# Side-chain substitutions in a minibinder against a GNAT family N-acetyltransferase

The target is a GNAT family N-acetyltransferase from Hyphomicrobiales: MVVADDEPAPLERLADDHPAPGRPAVPVTVDAPVIRAARPEDLQALVALFAADELGGHGDTCKASARADYRVAFDAIDADPRTCLFVAELDGRVVGTFQLVVVHSLPARGALRALLEAVQVDAGLRGRRIGEAMVRFAIGEARRAGAKSLALTSNKVRLDAHRFYRRLGFANSHEGFKIGL

The starting design is a 66-residue minibinder: MKTLKIIAIAYWNYKKKDPYAIVDYEVDGKEAESRFTGENDIPDFNDMSIKELMAKLIELVQEKVR

Predicted structure:
Amino acid sequence: MVVADDEPAPLERLADDHPAPGRPAVPVTVDAPVIRAARPEDLQALVALFAADELGGHGDTCKASARADYRVAFDAIDADPRTCLFVAELDGRVVGTFQLVVVHSLPARGALRALLEAVQVDAGLRGRRIGEAMVRFAIGEARRAGAKSLALTSNKVRLDAHRFYRRLGFANSHEGFKIGL
Amino acid sequence: MKTLKIIAIAYWNYKKKDPYAIVDYEVDGKEAESRFTGENDIPDFNDMSIKELMAKLIELVQEKVR
């Protein structure tokens, strides 16, 4: 005995003869970092990013004895309306960071300036365009804040970083001088 | 048929009266950027989990490029 005459006509007909409700969504590919303001819970991951940078020479460490120093610094940044610390996440993990600083200055009729500081990307994820996403966001935010320029310094030996920043529109137009205190 | 690739998402809702998000994307290989706010686009912005927010942003971009 065939039970084909008990066909589920409404469901089968909707599947065959009607498009899905609404128009079909545009096909989308998502493999993107998410950039957001840093939170206190990010601090351990942030310190690890800085501590892993062998060329930085910052003296950063994940040792428990240094935790209070980093928390004091984080709280100061969080309280300062001119400075914002950001993180980049990939798959829920902090993989990058940068700090954006807005500076009032007198030259150029008081033009507002911005500084891009403390840029780091997880070494195992370089080449995944995480740095590009962070820096493009920083440029946009500096512009939205009314800054007329965004400046940074990069260690002279980081040639890949210099090419990266030039590709994103930064000019290597100035000399940097540093003195230890 | 158009194709959409999400390049990066950024958002700021911490201590923001009107939170916002920025989506960088490509439509058929051409770069574009859209900005969405709680006031104009996402009334429940601050009530969403990050997963819900990402899904909503993708939906808004899909609708915009349709």

The site centers on target residues 23–36, a stretch rich in valine and proline. The binder's first strand pairs with it through backbone hydrogen bonds, while the binder's helix covers target Val26, Val28, Val30 and Val34. Nearby, target Phe86 and Phe137 offer a second nonpolar surface. All structures and outcomes here are computer predictions, and none is a measurement of binding.

Round 1. Lys15→His and Val65→Met replace a lysine that forms a salt bridge with target Asp78 and a helix valine resting on target Val26. The pair ranks far lower than the start and is dropped. No reliable pose emerges, so contacts cannot show which substitution is responsible.

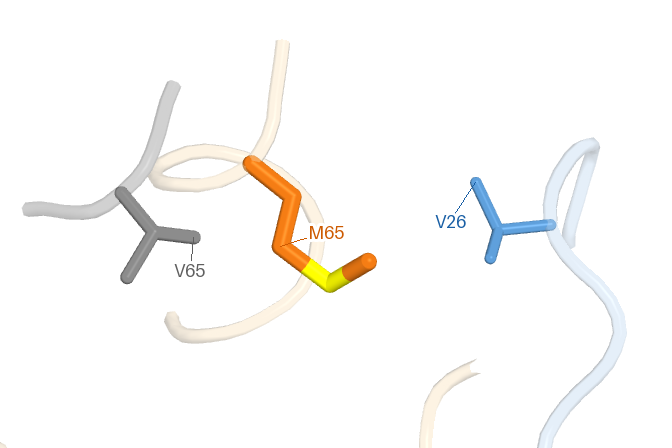
Val65→Met beside target Val26, with the old side chain gray, the new one orange and target residues blue. The close-ups each come from a single predicted structure, whose polar contacts are dashed; the text goes by what most predictions agree on, which may be fewer bonds.

Round 2. Tyr11→Ile comes with Arg66→Gln. The strand tyrosine lies against target Val34 and Arg36 and hydrogen-bonds to Arg39, while the terminal arginine touches the like-charged target Arg23. Together they are computed to be unfavorable, and the start is retained. The modelled placement is too uncertain to explain why.

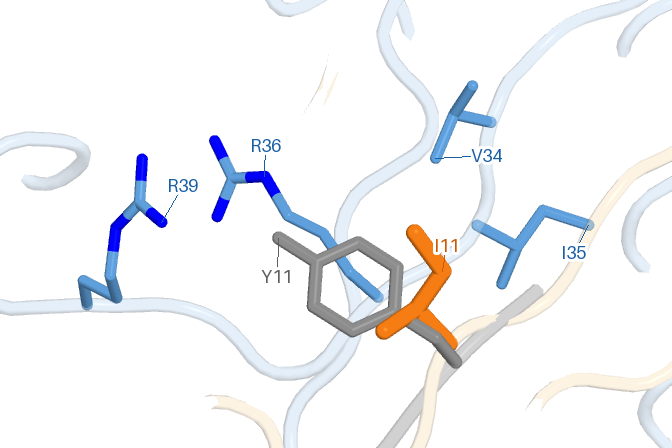
Tyr11→Ile with target Val34, Ile35, Arg36 and Arg39.

Round 3. Ile7→Asn alters a first-strand residue that only grazes target Ala32 and Pro33. The ranking is essentially unchanged, and the substitution is not kept. Asparagine makes equally little contact, suggesting that this side chain matters little. Elsewhere, binder Glu33 gains a salt bridge to target Arg144.

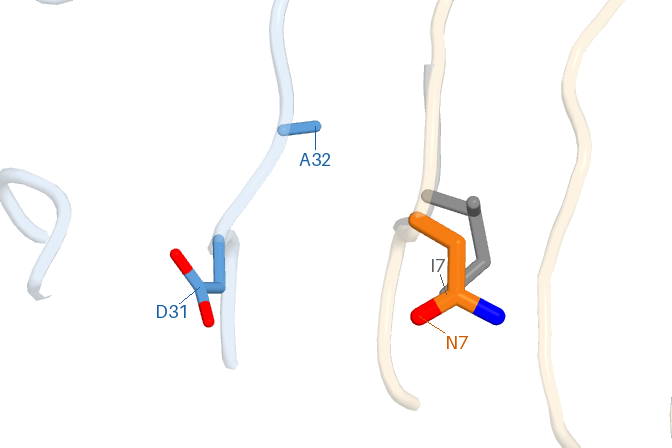
Ile7→Asn near target Asp31 and Ala32.

Round 4. Ile9→Phe changes a strand residue that hydrogen-bonds through its backbone to target Pro33 and Ile35. The variant ranks higher and becomes the best design so far. Phenylalanine keeps those bonds and adds packing against target Val30, Ala32 and Val34, probably because its ring spans a nonpolar patch that isoleucine cannot cover.

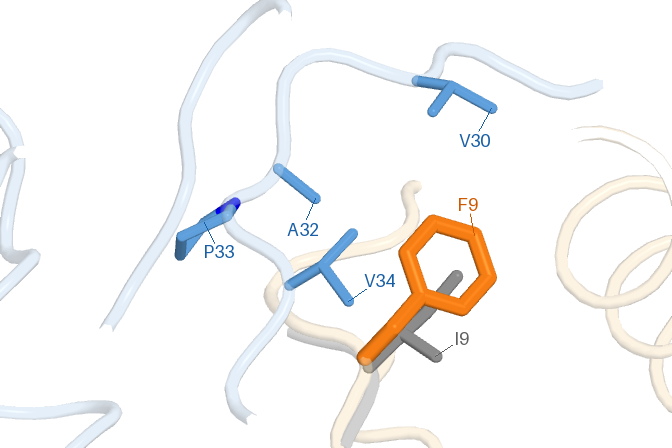
Ile9→Phe with target Val30, Ala32, Pro33 and Val34.

Round 5. Ile7→Asn returns alongside Trp12→Met, which replaces a strand residue lying on target Cys84, Phe86 and Glu141. The combination is expected to help, and both substitutions are carried forward. Asn7 remains peripheral, and Met12 packs only against target Phe86. Round 3 makes methionine the likelier contributor. Its flexible chain may fit more easily, though the contacts alone do not explain the gain.

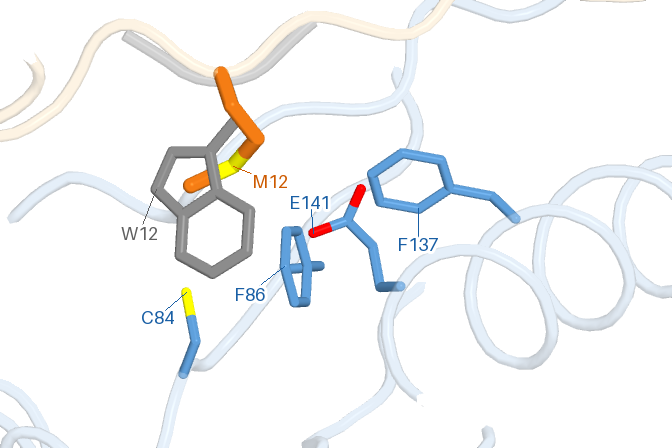
Trp12→Met with target Cys84, Phe86, Phe137 and Glu141.

Round 6. Lys5→Thr replaces a strand lysine that just brushes target Thr29. The result is level with the best design so far, so lysine stays. Threonine generally suits strands, but its contact here is just as marginal.

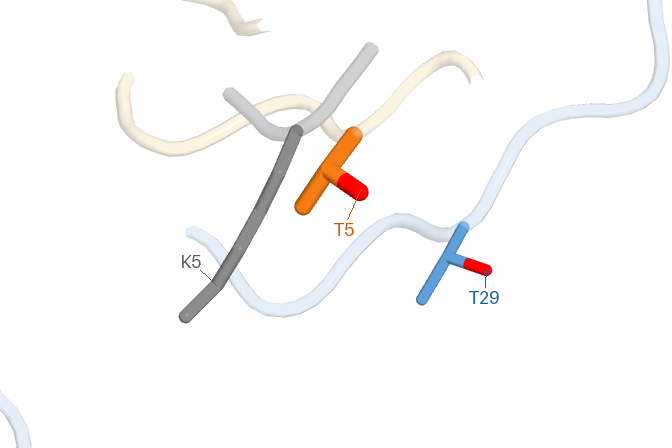
Lys5→Thr beside target Thr29.

Round 7. Lys5→Leu and Phe9→Tyr change that same lysine and the ring covering target Val30, Ala32 and Val34. This pair is computed to be strongly unfavorable and is discarded. Leu5 packs against target Thr29, but the binder shifts, and both Tyr9 and Ile6 lose target Val30. A hydroxyl may be costly to bury in this nonpolar patch, although its effect is not isolated.

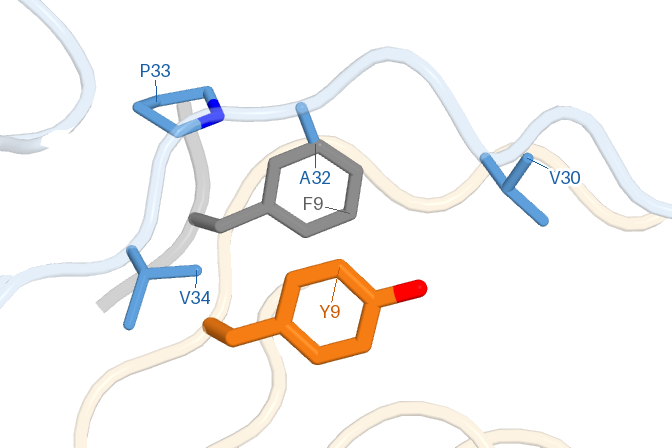
Phe9→Tyr with target Val30, Ala32, Pro33 and Val34.

Round 8. Tyr11→Ile, now alone, removes the side chain touching target Val34, Arg36 and Arg39. It ranks higher and joins the best design so far. Ile11 retains only the backbone bond to target Ile35, and some neighboring contacts disappear, but binder Met12 reaches target Phe137 and binder Glu33 pairs with target Arg144. Isoleucine's preference for strands may help the binder settle. Round 2 differed in both its background and its accompanying substitution, so a pair's outcome need not apply to each member.

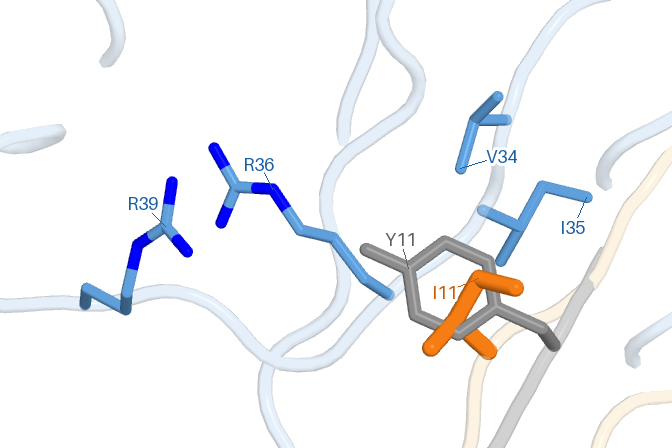
Tyr11→Ile alongside target Val34, Ile35, Arg36 and Arg39.

Round 9. Met1→Ile changes the binder's first residue, which leans on target Pro27. The computed effect is neutral, and methionine is retained. Isoleucine makes the same contact, so either nonpolar chain seems adequate.

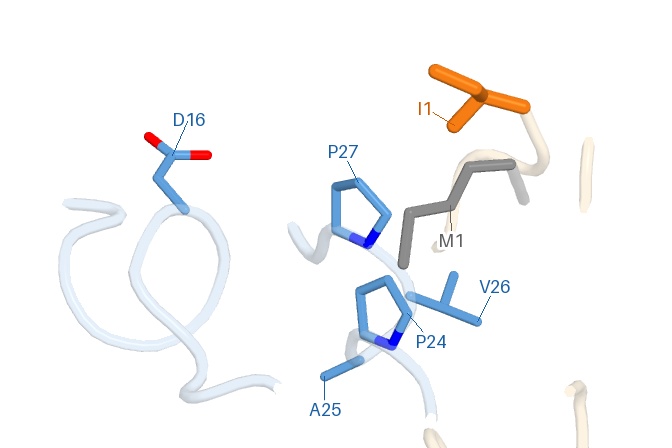
Met1→Ile near target Pro24, Ala25, Val26 and Pro27.

Round 10. Met12→His and Ile58→Phe replace the methionine on target Phe86 and Phe137 and a helix residue on target Val30. The two are expected to hurt greatly, and neither is kept. His12 hardly reaches the aromatic rings, Phe58 meets target Val28, and the displaced binder loses the backbone bond from its Leu4 to target Pro27. Histidine's polarity, phenylalanine's bulk or both could be responsible.

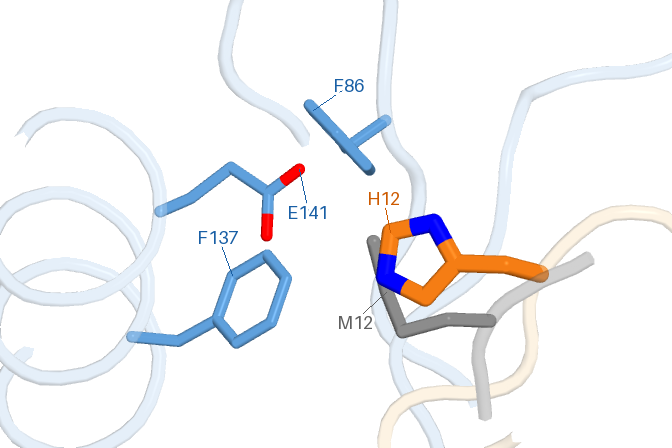
Met12→His with target Phe86, Phe137 and Glu141.

Round 11. Gln62→Phe replaces a helix side chain that hydrogen-bonds to the backbone of target Val26. The variant ranks lower, so glutamine stays. The ring rests on that valine, but the pose moves and binder Val65 loses its own contact there. Nonpolar packing apparently cannot replace a directional bond that helps position the helix.

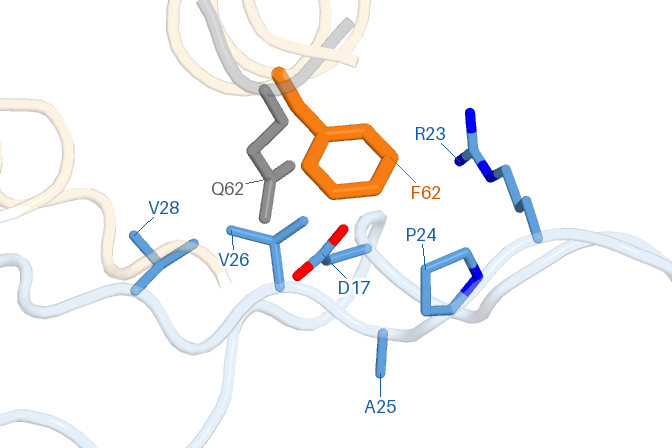
Gln62→Phe near target Arg23, Val26 and Val28.

Round 12. Ile6→Leu alters a strand residue lying on target Val28 and Val30, while Glu33→Asp shortens the third-strand partner of target Arg144. The outcome is computed to be unfavorable, and both are set aside. Each new residue preserves the old contacts, though binder Met12 loses target Phe137. Subtle changes in shape or reach may matter, but the two effects cannot be separated.

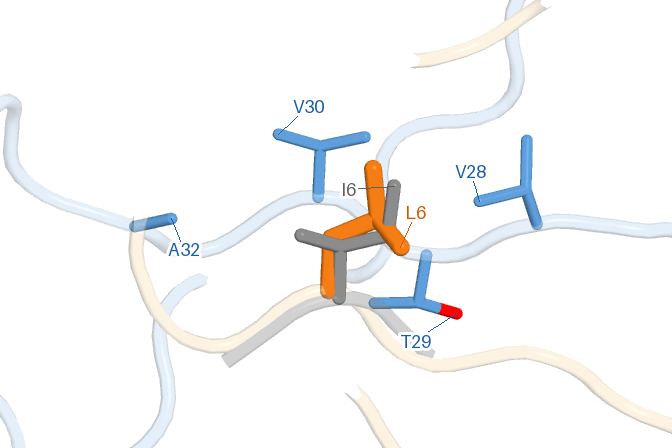
Ile6→Leu with target Val28, Thr29, Val30 and Ala32.

Round 13. Lys5→Arg revisits the lysine skimming target Thr29. The ranking hardly moves, and arginine is not adopted. It packs against that threonine but approaches the like-charged target Arg129, which gains a salt bridge with binder Glu26. These effects may cancel.

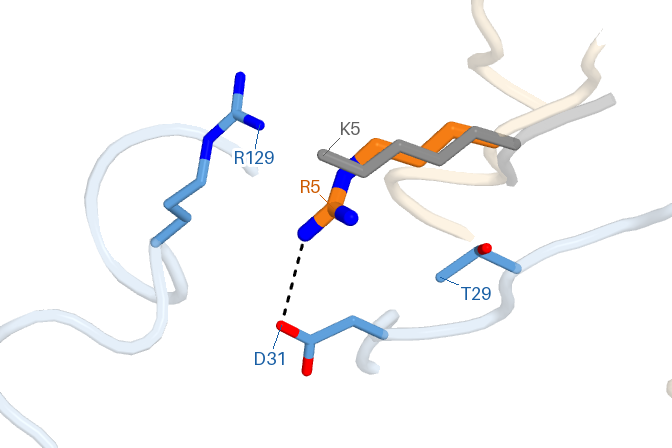
Lys5→Arg with target Thr29, Asp31 and Arg129.

Round 14. Ile58→Thr and Arg66→Gln change the helix contact with target Val30 and the arginine bonded to the backbone of target Arg23 and Pro24. The pair ranks about the same and is not carried forward. Thr58 touches target Val28, while Gln66 still lies against target Arg23 and bonds to Pro24. Relief of charge repulsion may offset the lost contacts.

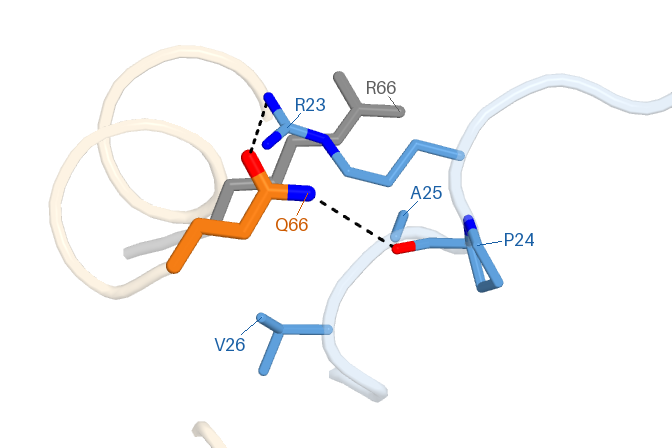
Arg66→Gln with target Arg23, Pro24, Ala25 and Val26.

Round 15. Phe9→Tyr and Arg66→Phe alter the ring over target Val30, Ala32 and Val34 and that same terminal arginine. They are expected to hurt and are dropped. Tyr9 again misses target Val30, Phe66 finds no lasting contact, and binder Leu4 loses its backbone pairing as the pose shifts. This fits a poorly tolerated hydroxyl, but the lost arginine bonds could also explain it.

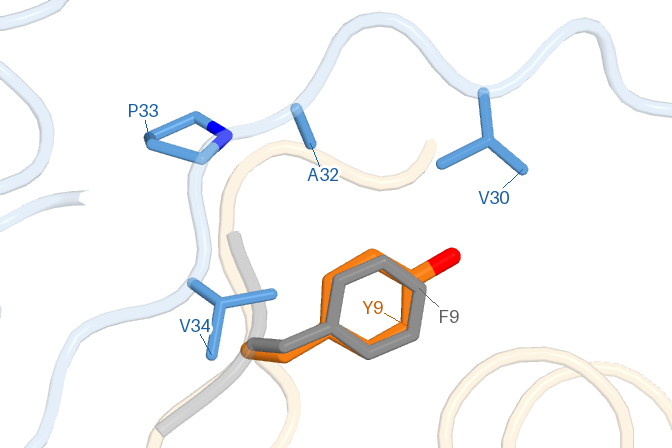
Phe9→Tyr beside target Val30, Ala32, Pro33 and Val34.

Round 16. Ile6→Lys replaces the residue that covers target Val28 and Val30 and pairs with the Thr29 backbone. It ranks far lower, and isoleucine stays. Lysine makes only glancing contact, the binder shifts, and its Met1 and Leu4 lose contacts too. A charge probably cannot be buried against these valines, which would loosen the start of the strand.

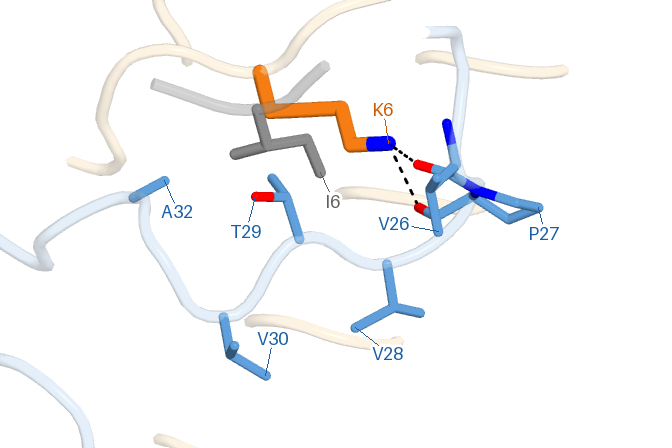
Ile6→Lys with target Pro27, Val28, Thr29 and Val30.

Round 17. Phe9→Val and Met54→Pro replace the ring on target Val30, Ala32 and Val34 and a helix methionine that also touches target Val34. The pair is computed to be highly unfavorable and is not kept. Val9 retains only backbone bonds, and although Pro54 still meets target Val34, binder Ile50 no longer does. Lost ring packing and proline's tendency to disrupt helices are both plausible causes.

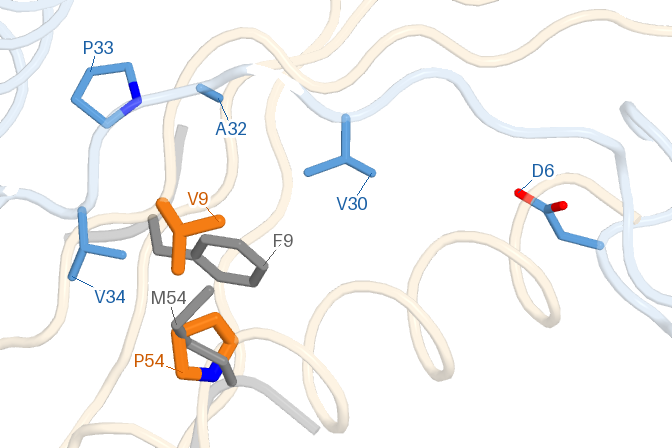
Phe9→Val and Met54→Pro with target Val30, Ala32, Pro33 and Val34.

The best design overall comes from round 8 and carries Ile7→Asn, Ile9→Phe, Tyr11→Ile and Trp12→Met. It ranks far higher than the start, and its interface is predicted with confidence.

Its sequence is: MKTLKINAFAIMNYKKKDPYAIVDYEVDGKEAESRFTGENDIPDFNDMSIKELMAKLIELVQEKVR

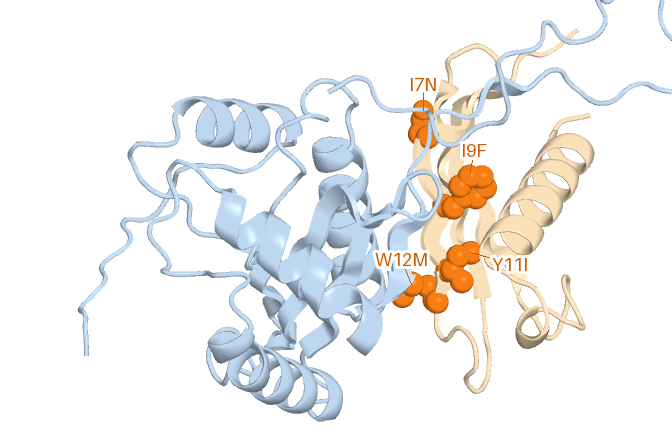
The final complex, with the target pale blue, the binder pale orange and side chains that differ from the start as orange spheres.

Against this target, the predictions favor a strand whose positions 4, 6, 9 and 11 pair with the target backbone from Pro27 to Ile35. Nonpolar side chains support that pairing: binder Leu4 on target Val28, binder Ile6 on target Val28 and Val30, and binder Phe9 across target Val30, Ala32 and Val34. In this setting isoleucine is preferred to tyrosine at binder position 11, and a flexible methionine at 12 appears to suit target Phe86 and Phe137. Nonpolar helix residues cover the target's valines, while binder Gln62 supplies a hydrogen bond worth preserving. Binder positions 1, 5 and 7 look more tolerant.

The predictions argue most directly against lysine at binder position 6 and phenylalanine at 62. Tyrosine or valine at 9, histidine at 12, proline at 54 and phenylalanine at 58 also warrant caution, though each appears only alongside another substitution.